A binder for ferrous iron transport protein A from Bacteroidota faces a chemically mixed site. The target's hydrophobic I16, F20, L27, L30 and L35 lie among acidic D23 and E31, polar N18 and Q38, and glycines that offer only backbone. The problem is to cover the nonpolar surface without stranding polar groups away from water.

Target sequence: MNIRSVADLTPGESGIINGFMDDALSLKLLEMGCLPGQPIKFNFAAPFGDPICVSVAGYNLSLRLDEAITISIQ

Starting antibody Fv: VH: QVQLVQSGAEVKKPGASVKVSCKAFGYTFTDYVMHWVRQAPGQGLEWVGWIDPENGDTNYAQKFQGRVTMTRDTSISTAYMELSRLRSDDTAVYYCARLISEDGPNMIWGQGTMVTVSS VL: DIQMTQSPSSVSASVGDRVTIACRASESISKLLNWYQQRPGKAPQLLIYAADNLQSGVPSRFSGSGSGTDFTLTINSLQPEDFATYYCQQLWRDPLTFGGGTKLEIK

Structure prediction before any mutation:
Amino acid sequence: MNIRSVADLTPGESGIINGFMDDALSLKLLEMGCLPGQPIKFNFAAPFGDPICVSVAGYNLSLRLDEAITISIQ
Amino acid sequence: QVQLVQSGAEVKKPGASVKVSCKAFGYTFTDYVMHWVRQAPGQGLEWVGWIDPENGDTNYAQKFQGRVTMTRDTSISTAYMELSRLRSDDTAVYYCARLISEDGPNMIWGQGTMVTVSS
Amino acid sequence: DIQMTQSPSSVSASVGDRVTIACRASESISKLLNWYQQRPGKAPQLLIYAADNLQSGVPSRFSGSGSGTDFTLTINSLQPEDFATYYCQQLWRDPLTFGGGTKLEIK
Repeated sequence: MNIRSVADLTPGESGIINGFMDDALSLKLLEMGCLPGQPIKFNFAAPFGDPICVSVAGYNLSLRLDEAITISIQ
Repeated sequence: QVQLVQSGAEVKKPGASVKVSCKAFGYTFTDYVMHWVRQAPGQGLEWVGWIDPENGDTNYAQKFQGRVTMTRDTSISTAYMELSRLRSDDTAVYYCARLISEDGPNMIWGQGTMVTVSS
Repeated sequence: DIQMTQSPSSVSASVGDRVTIACRASESISKLLNWYQQRPGKAPQLLIYAADNLQSGVPSRFSGSGSGTDFTLTINSLQPEDFATYYCQQLWRDPLTFGGGTKLEIK
């Protein structure tokens, strides 16, 4: 079974955060609002595709793709 | 200061429903998920579910599916948890809680609402 | 789900003692573990976040350690106000499960 990440979302698509896949980034991402169990929605990407803008916990957050790939979705 | 203030204690008979409120102060209510957690007397903490106050989306623990409804009123920054078809083992303190990002991954808890279910 | 196991379930100790409470996760949670203190009739209050970070305003006699699956809360020189129940919670993966708690009784 392939594990999807936030980086696999497409514009307008929502997922439910499952958890983290990178020890070093996990605390930072949690502090930015990427709490397991939260819905997260891909809004759009910046020019050249990175970073991406997502909605989580009711606000907009800019994530680099190398951060987004470490957040698993259900 | 961020604060969660809950409604007062309730005494209910089996089969009734209870609706607990949680009013948020000191932050933008729609920016954070509101969790509900309960604790039966002498027992540990049990997660009930969460609500996203921006859009009303919910996620309930399987144990409570079909009996719990979480809602909110964004105009008064208040979340609600309603539990129906109450049983004696629903006797517990019910807490609302929110994750805080500025001070690290901390949960800020309401004061709790005692719900007693007895015949 | 990630199971969180606390031990012991209760401990009796005297003022001035050093007390150690353990929490084990059923799989690695990195350092994403919080410790809470709950006094009777009160909501839980954060003591330590991310395994070893002391929350602002918490006395320095409290400390945490661990990473992966095994975590410890230590209280050096136990005080009467430390009589409470202590819970761990993992923040690694949904649902954010709690340990069963450790009740600290002052002898």

Every structure and binding outcome here comes from computer prediction, not from measurement. Numbering runs sequentially along each chain and follows no antibody scheme.

In the starting model, light CDR1 lies against the target's helix, light CDR3 forms backbone hydrogen bonds with target N18 and F20, and heavy CDR3 meets target L30 and L35. Each mutant is made from, and compared with, the best design so far, called the working design.

## Mutant 1: heavy D31->Y / light A50->V

Heavy D31 in CDR1 grazes target G58, and light A50 in CDR2 grazes target L27. With tyrosine and valine in their places, computed binding goes down sharply, and both mutations are discarded. No reliable pose emerges. One or both sites may lack room for a larger side chain.

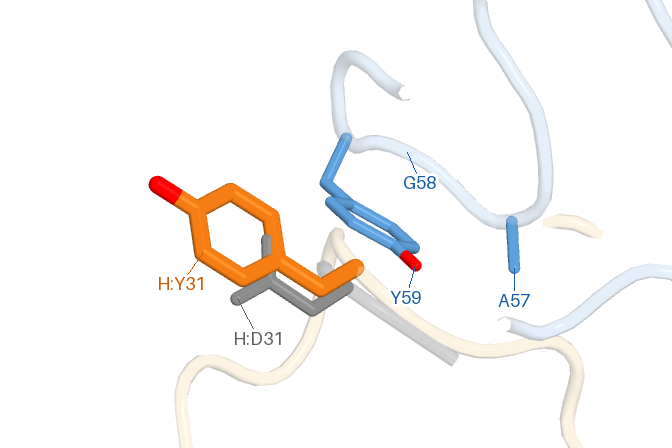
Heavy D31->Y is overlaid on the earlier pose near target A57, G58 and Y59, with the old side chain gray, the new one orange and target residues blue. These views use one predicted model apiece and draw its polar contacts as dashes; the text counts only contacts that most of the models share.

## Mutant 2: heavy I100->S

Heavy I100 in CDR3 has no consistent contact with the target. Replacing it with serine is predicted to be advantageous, and this mutant becomes the working design. The serine only brushes target L35, but heavy Y32 gains a hydrogen bond to the backbone of target G58. The benefit may be indirect, with a smaller side chain letting nearby loops settle differently.

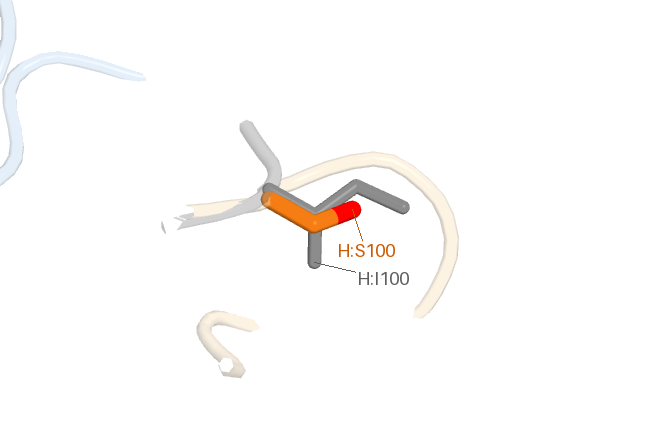
Heavy I100->S is shown with the old binder overlaid on the new pose and no target residue near enough to draw.

## Mutant 3: light L32->Y

Light L32 in CDR1 nestles among target F20, S26, L27 and L30. Tyrosine here is predicted to destabilize the complex severely, so leucine stays. The mutant has no dependable pose. A long, rigid ring with a polar tip probably fits poorly into this mostly hydrophobic cluster.

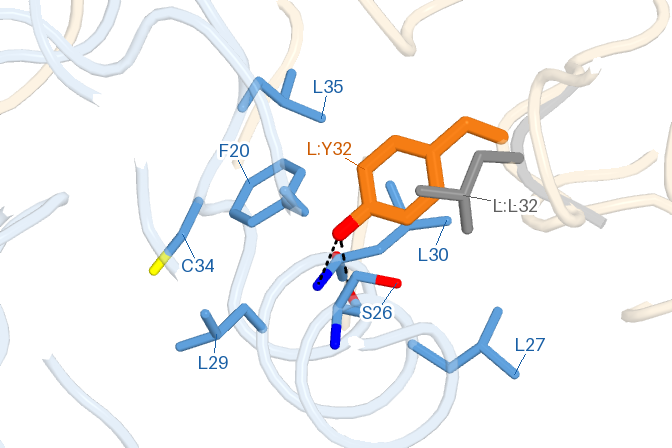
Light L32->Y is shown with target F20, S26, L27 and L30.

## Mutant 4: light W92->Y / light R93->S

In CDR3, light W92 rests against target F20, D23 and S26 and shares a backbone hydrogen bond with target F20, while light R93 lies against target N18. Changing them to tyrosine and serine is predicted to be very damaging, and neither is kept. The pose becomes uncertain. Losing the broad indole may unsettle the backbone pairing, though the arginine could matter too.

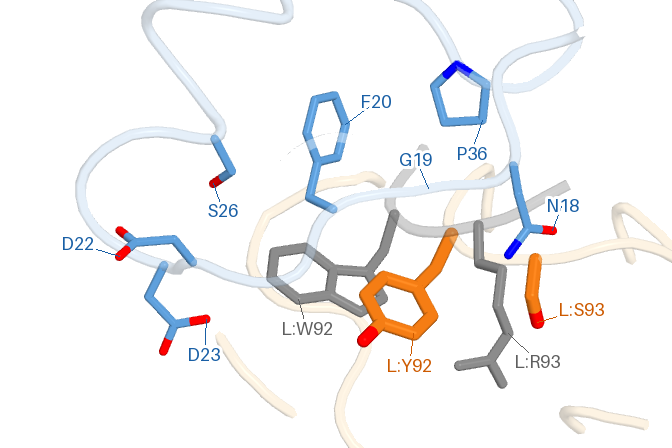
Light W92->Y / light R93->S is overlaid on the earlier pose beside target N18, F20, D23 and S26.

## Mutant 5: heavy V33->I

Heavy V33 in CDR1 touches target P39, and isoleucine lengthens it by one carbon. Computed binding goes down steeply, so valine is retained. The isoleucine reaches target I16, G37, Q38 and P39, and these contacts do not explain the loss. Crowding is possible, since touching more residues need not mean fitting better.

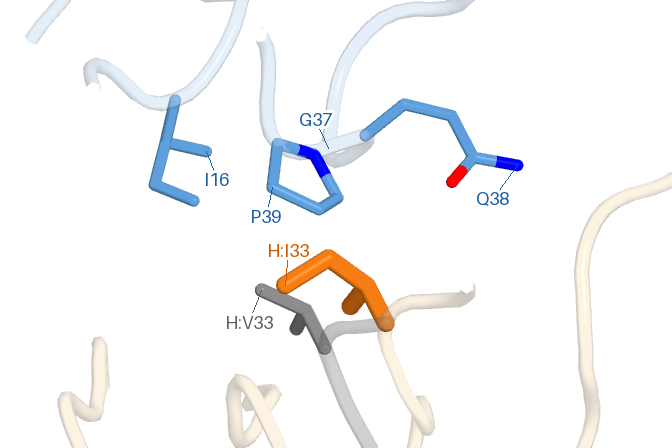
Heavy V33->I is shown with target I16, G37, Q38 and P39.

## Mutant 6: heavy W50->E / light L96->S

Heavy W50 in CDR2 covers target I16, and light L96 in CDR3 covers target P36. Glutamate and serine are predicted to destabilize the complex greatly, and the working design stands. The antibody adopts a different pose, where the glutamate forms a salt bridge with target R64 but presses against the like-charged target D50, and the serine skims target P47. Removing hydrophobic contacts probably undermines the original arrangement.

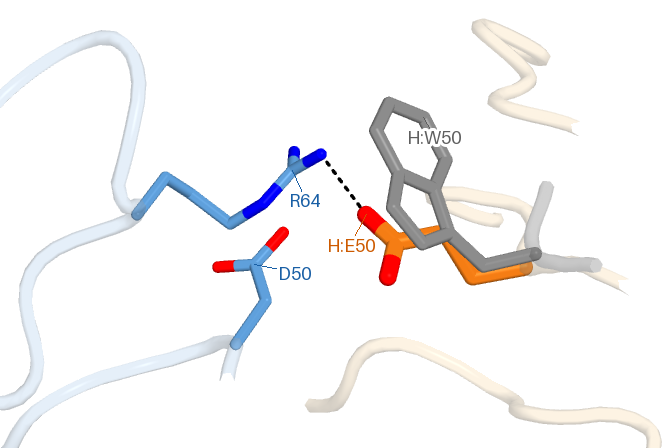
Heavy W50->E is shown near target D50 and R64, with the old binder overlaid on the new pose.

## Mutant 7: heavy D52->F / light L96->F

Heavy D52 in CDR2 just reaches target I16, while light L96 sits against target P36. Both become phenylalanine. Computed binding goes far down, and the pair is dropped. No trustworthy pose is available to interpret. A ring may be too bulky beside target P36, but a double mutant cannot establish that.

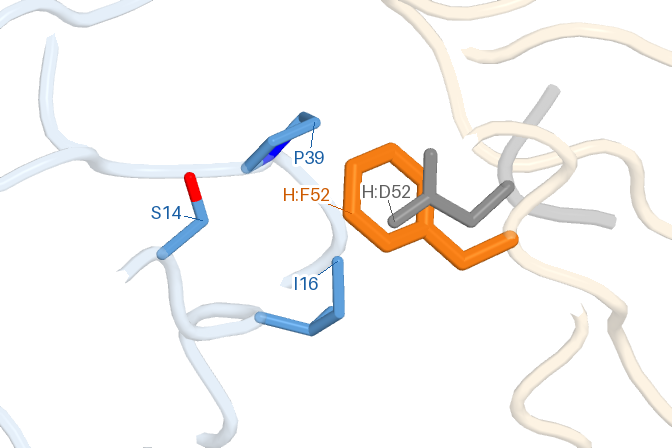
Heavy D52->F is shown with target S14, I16 and P39.

## Mutant 8: light L32->F

Phenylalanine replaces light L32, which contacts target F20, S26, L27 and L30. The mutation is predicted to be highly damaging and is set aside. As with tyrosine, the pose is unresolved. Because phenylalanine has no hydroxyl, the two mutants together point to the ring's size or shape as the likely problem.

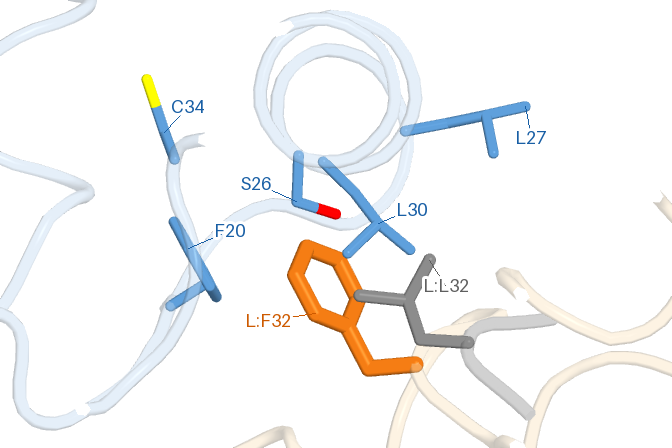
Light L32->F is shown with target F20, S26, L27, L30 and C34.

## Mutant 9: heavy P105->M

Heavy P105 in CDR3 lies against target L30 and L35. With methionine, computed binding goes down, so proline remains. The methionine keeps only the contact with target L30. Heavy Y32 also loses its hydrogen bond to target G58, and heavy L99 loses touch with target G37, suggesting that proline's rigidity helps position its neighbors.

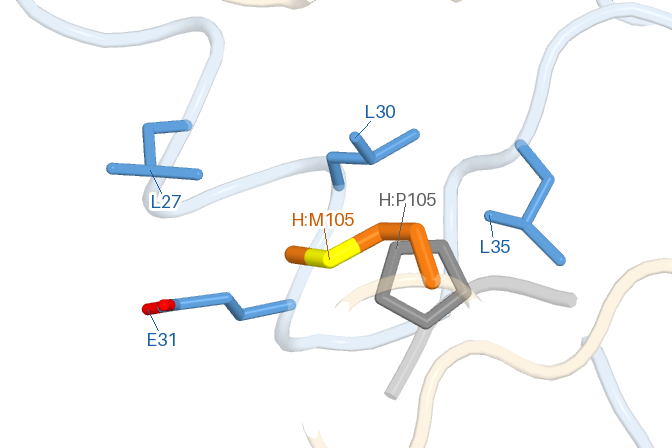
Heavy P105->M is shown with target L27, L30, E31 and L35.

## Mutant 10: heavy D52->I / heavy L99->I

Heavy D52 grazes target I16, and heavy L99 in CDR3 meets target L35, G37 and Q38. Isoleucine at both positions is predicted to stabilize the complex, and the pair enters the working design.

Heavy I52 now rests on target P39, while heavy I99 retains only target L35. The backbones of heavy D31 and V33 gain hydrogen bonds to target Q38, and heavy D31 meets target G58. In exchange, heavy Y32 loses its hydrogen bond, heavy V33 leaves target P39, and heavy P105 leaves target L35. Trading a charge for a hydrocarbon beside a nonpolar patch plausibly helps, although neither mutation is tested alone.

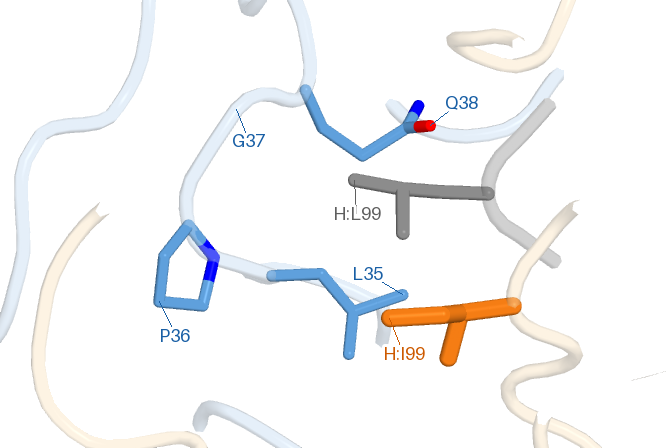
Heavy L99->I is shown with target L35, P36, G37 and Q38.

## Mutant 11: heavy Y32->F / heavy I52->Y

Heavy Y32 in CDR1 contacts target A57, and heavy I52 contacts target P39. With phenylalanine and tyrosine respectively, computed binding goes up, and both are carried forward.

Heavy F32 covers target A57 and G58, and heavy Y52 spans target I16 and P39. Heavy H35 gains a hydrogen bond to the backbone of target G37, and heavy I99 reaches target G37 and Q38. The backbone hydrogen bonds to target Q38 disappear, as does the contact of heavy D31 with target G58. The rings may seat the heavy chain more snugly, but their contributions cannot be separated.

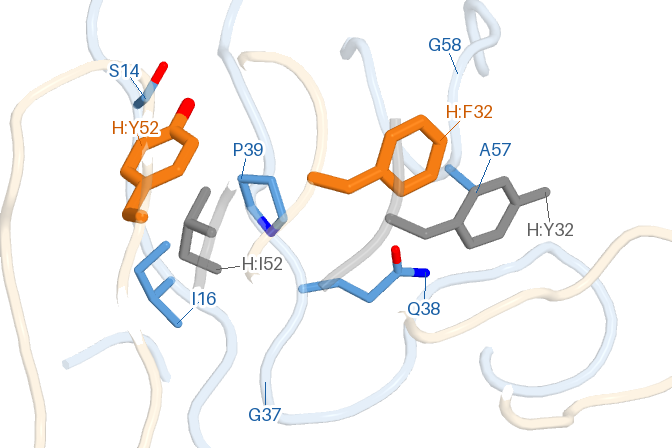
Heavy Y32->F / heavy I52->Y is shown with target I16, P39, A57 and G58.

## Mutant 12: heavy F32->Q / heavy Y52->K

Glutamine replaces heavy F32 over target A57 and G58, and lysine replaces heavy Y52 over target I16 and P39. The pair is predicted to destabilize the complex strongly, so the rings stay. The glutamine only brushes target Q38 and A57, the lysine holds only target I16, and heavy H35 loses its hydrogen bond. Flexible polar chains seem poor substitutes for rings on these surfaces.

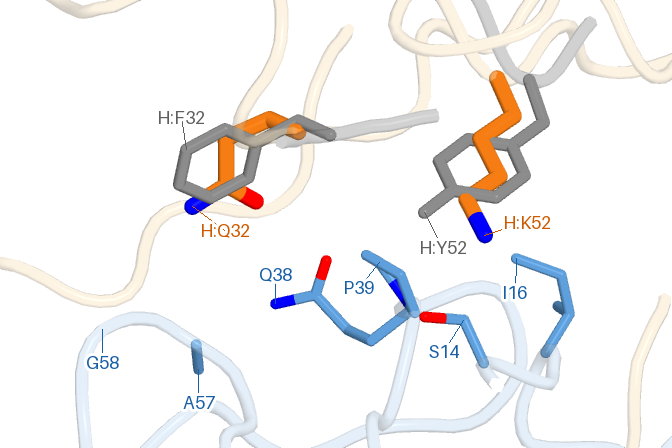
Heavy F32->Q / heavy Y52->K is shown with target I16, Q38, P39, A57 and G58.

## Mutant 13: light S28->D / light Y49->W

Light S28 in CDR1 makes glancing contact with target D23, as does the framework residue light Y49 with target E31. Aspartate and tryptophan are predicted to be tolerated, with essentially no change, and are not adopted. The aspartate brings negative charge near target D23, while the tryptophan settles against target E31. Repulsion and added contact may cancel, or both may matter little.

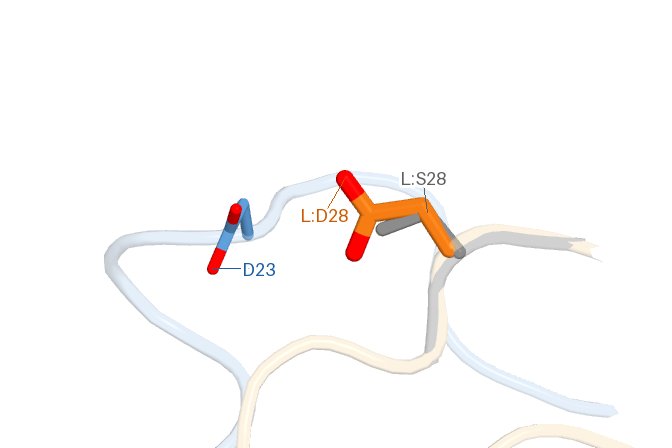
Light S28->D is shown beside target D23.

## Mutant 14: heavy V33->D

Heavy V33, which touches target P39 in the working design, becomes aspartate. Computed binding goes down drastically, and valine is kept. No convincing pose forms, perhaps because burying a carboxylate here costs too much hydration. Taken with the isoleucine result, this suggests a position that needs to be both small and nonpolar.

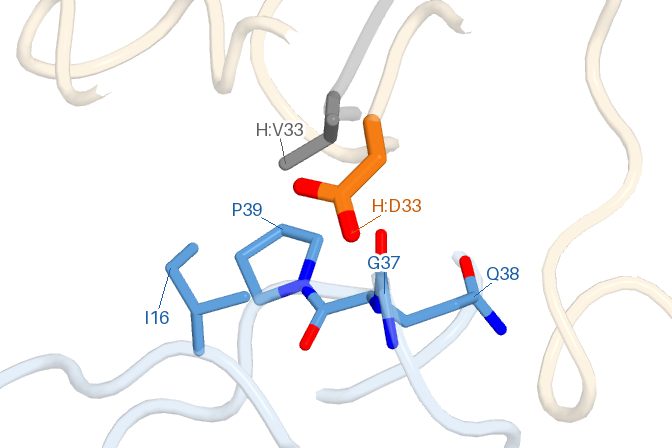
Heavy V33->D is overlaid on the earlier pose near target I16, G37, Q38 and P39.

## Mutant 15: light S30->K / light L96->G

Light S30 in CDR1 touches target D23, and light L96 covers target P36. Lysine and glycine are predicted to be severely damaging, leaving the working design unchanged. The lysine contacts target D23 without a salt bridge, and the glycine makes no lasting contact. Light W92 loses target D23, while heavy V33 gains target I16, heavy Y52 gains target S14, and light R93 hydrogen bonds to the backbone of target F20. Uncovering target P36 is a likely cause, though it is not isolated.

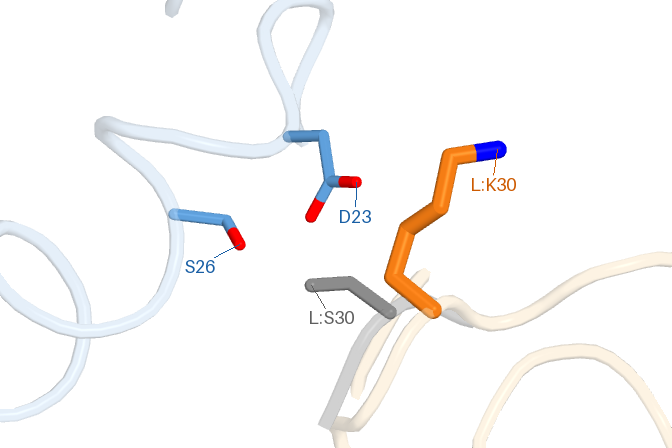
Light S30->K is shown with target D23 and S26.

## Mutant 16: heavy W50->V

Heavy W50 leans on target I16. Valine here is predicted to destabilize the complex, so tryptophan stays. The valine makes no consistent contact, and heavy H35 and I99 both lose their hold on target G37. New contacts of heavy D31 with target G58 and light A50 with target L27 apparently fail to compensate. The position seems to need reach as well as hydrophobicity.

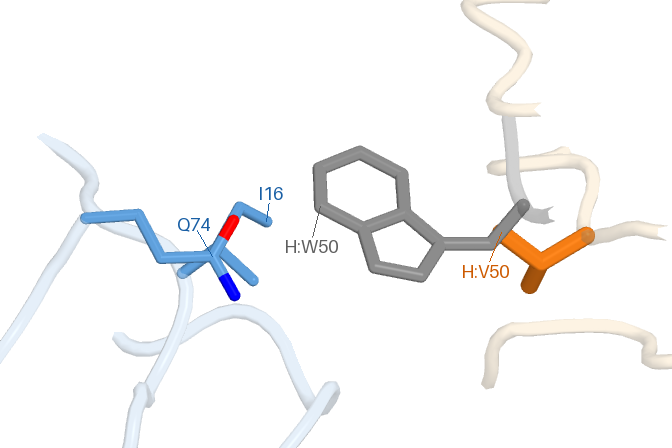
Heavy W50->V is shown with target I16 and Q74.

## Mutant 17: heavy Y52->Q / light L32->Y

Heavy Y52 spans target I16 and P39, and light L32 fits among target F20, S26, L27 and L30. With glutamine and tyrosine, computed binding goes down sharply, and neither is retained. The glutamine keeps only target I16, and the tyrosine only target F20 and L30. Heavy H35, heavy I99 and light D94 all lose interactions with target G37. Light L32->Y is predicted to be very damaging alone, so the glutamine's share is unclear.

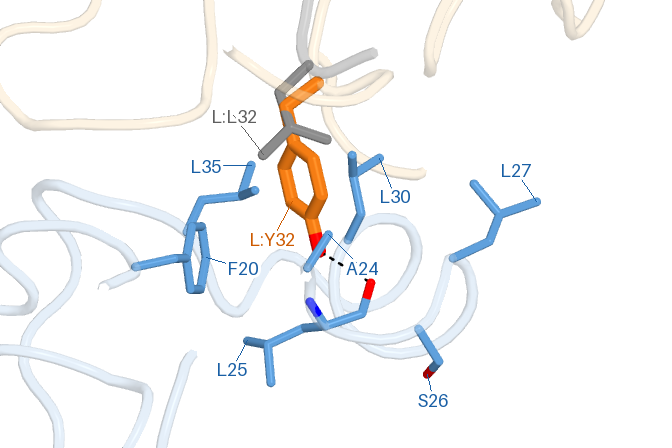
Light L32->Y is shown with target F20, S26, L27, L30 and L35.

## The resulting design

The best design overall is mutant 11, whose computed binding is far above that of the start. It carries heavy Y32->F / heavy D52->Y / heavy L99->I / heavy I100->S, with an unchanged light chain, and its interface is predicted with confidence.

Final sequence: VH: QVQLVQSGAEVKKPGASVKVSCKAFGYTFTDFVMHWVRQAPGQGLEWVGWIYPENGDTNYAQKFQGRVTMTRDTSISTAYMELSRLRSDDTAVYYCARISSEDGPNMIWGQGTMVTVSS VL: DIQMTQSPSSVSASVGDRVTIACRASESISKLLNWYQQRPGKAPQLLIYAADNLQSGVPSRFSGSGSGTDFTLTINSLQPEDFATYYCQQLWRDPLTFGGGTKLEIK

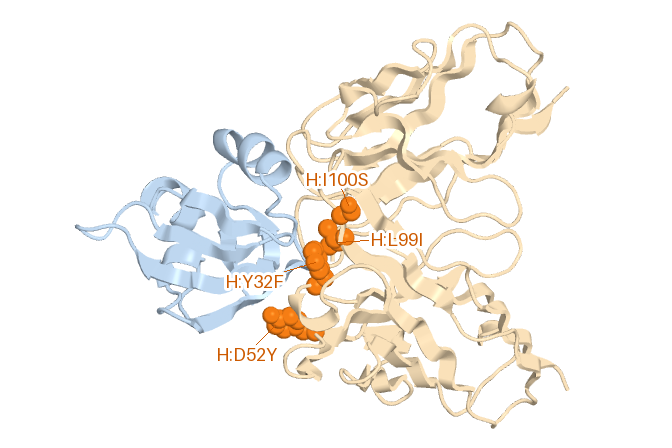
The whole final complex shows the target in pale blue and the binder in pale orange, with side chains that differ from the start as orange spheres.

## What this target wants

Along the target's helix, the predictions favor aliphatic side chains, with light L32 among target F20, S26, L27 and L30, and light L91 and heavy P105 against target L30. They also favor keeping light CDR3 intact. There, light W92 and D94 pair with the backbone of target F20 and N18, light D94 hydrogen bonds to target Q74, and light L96 covers target P36.

On the heavy chain, they favor aromatic rings at positions 32, 50 and 52, covering target A57, G58, I16 and P39, with a small valine at position 33. Heavy H35 supplies a hydrogen bond to the backbone of target G37, heavy I99 lies over target L35, G37 and Q38, and serine is preferred to isoleucine at heavy position 100. The preferences at heavy 32, 52 and 99 and light 92, 93 and 96 rest on paired mutations and are less certain.

The predictions argue against a ring at light 32, added bulk or negative charge at heavy 33, methionine in place of heavy P105, and short or polar replacements for the residues covering target I16, P36 and P39. Throughout, they favor a side chain sized to its patch over one that merely touches more of the target.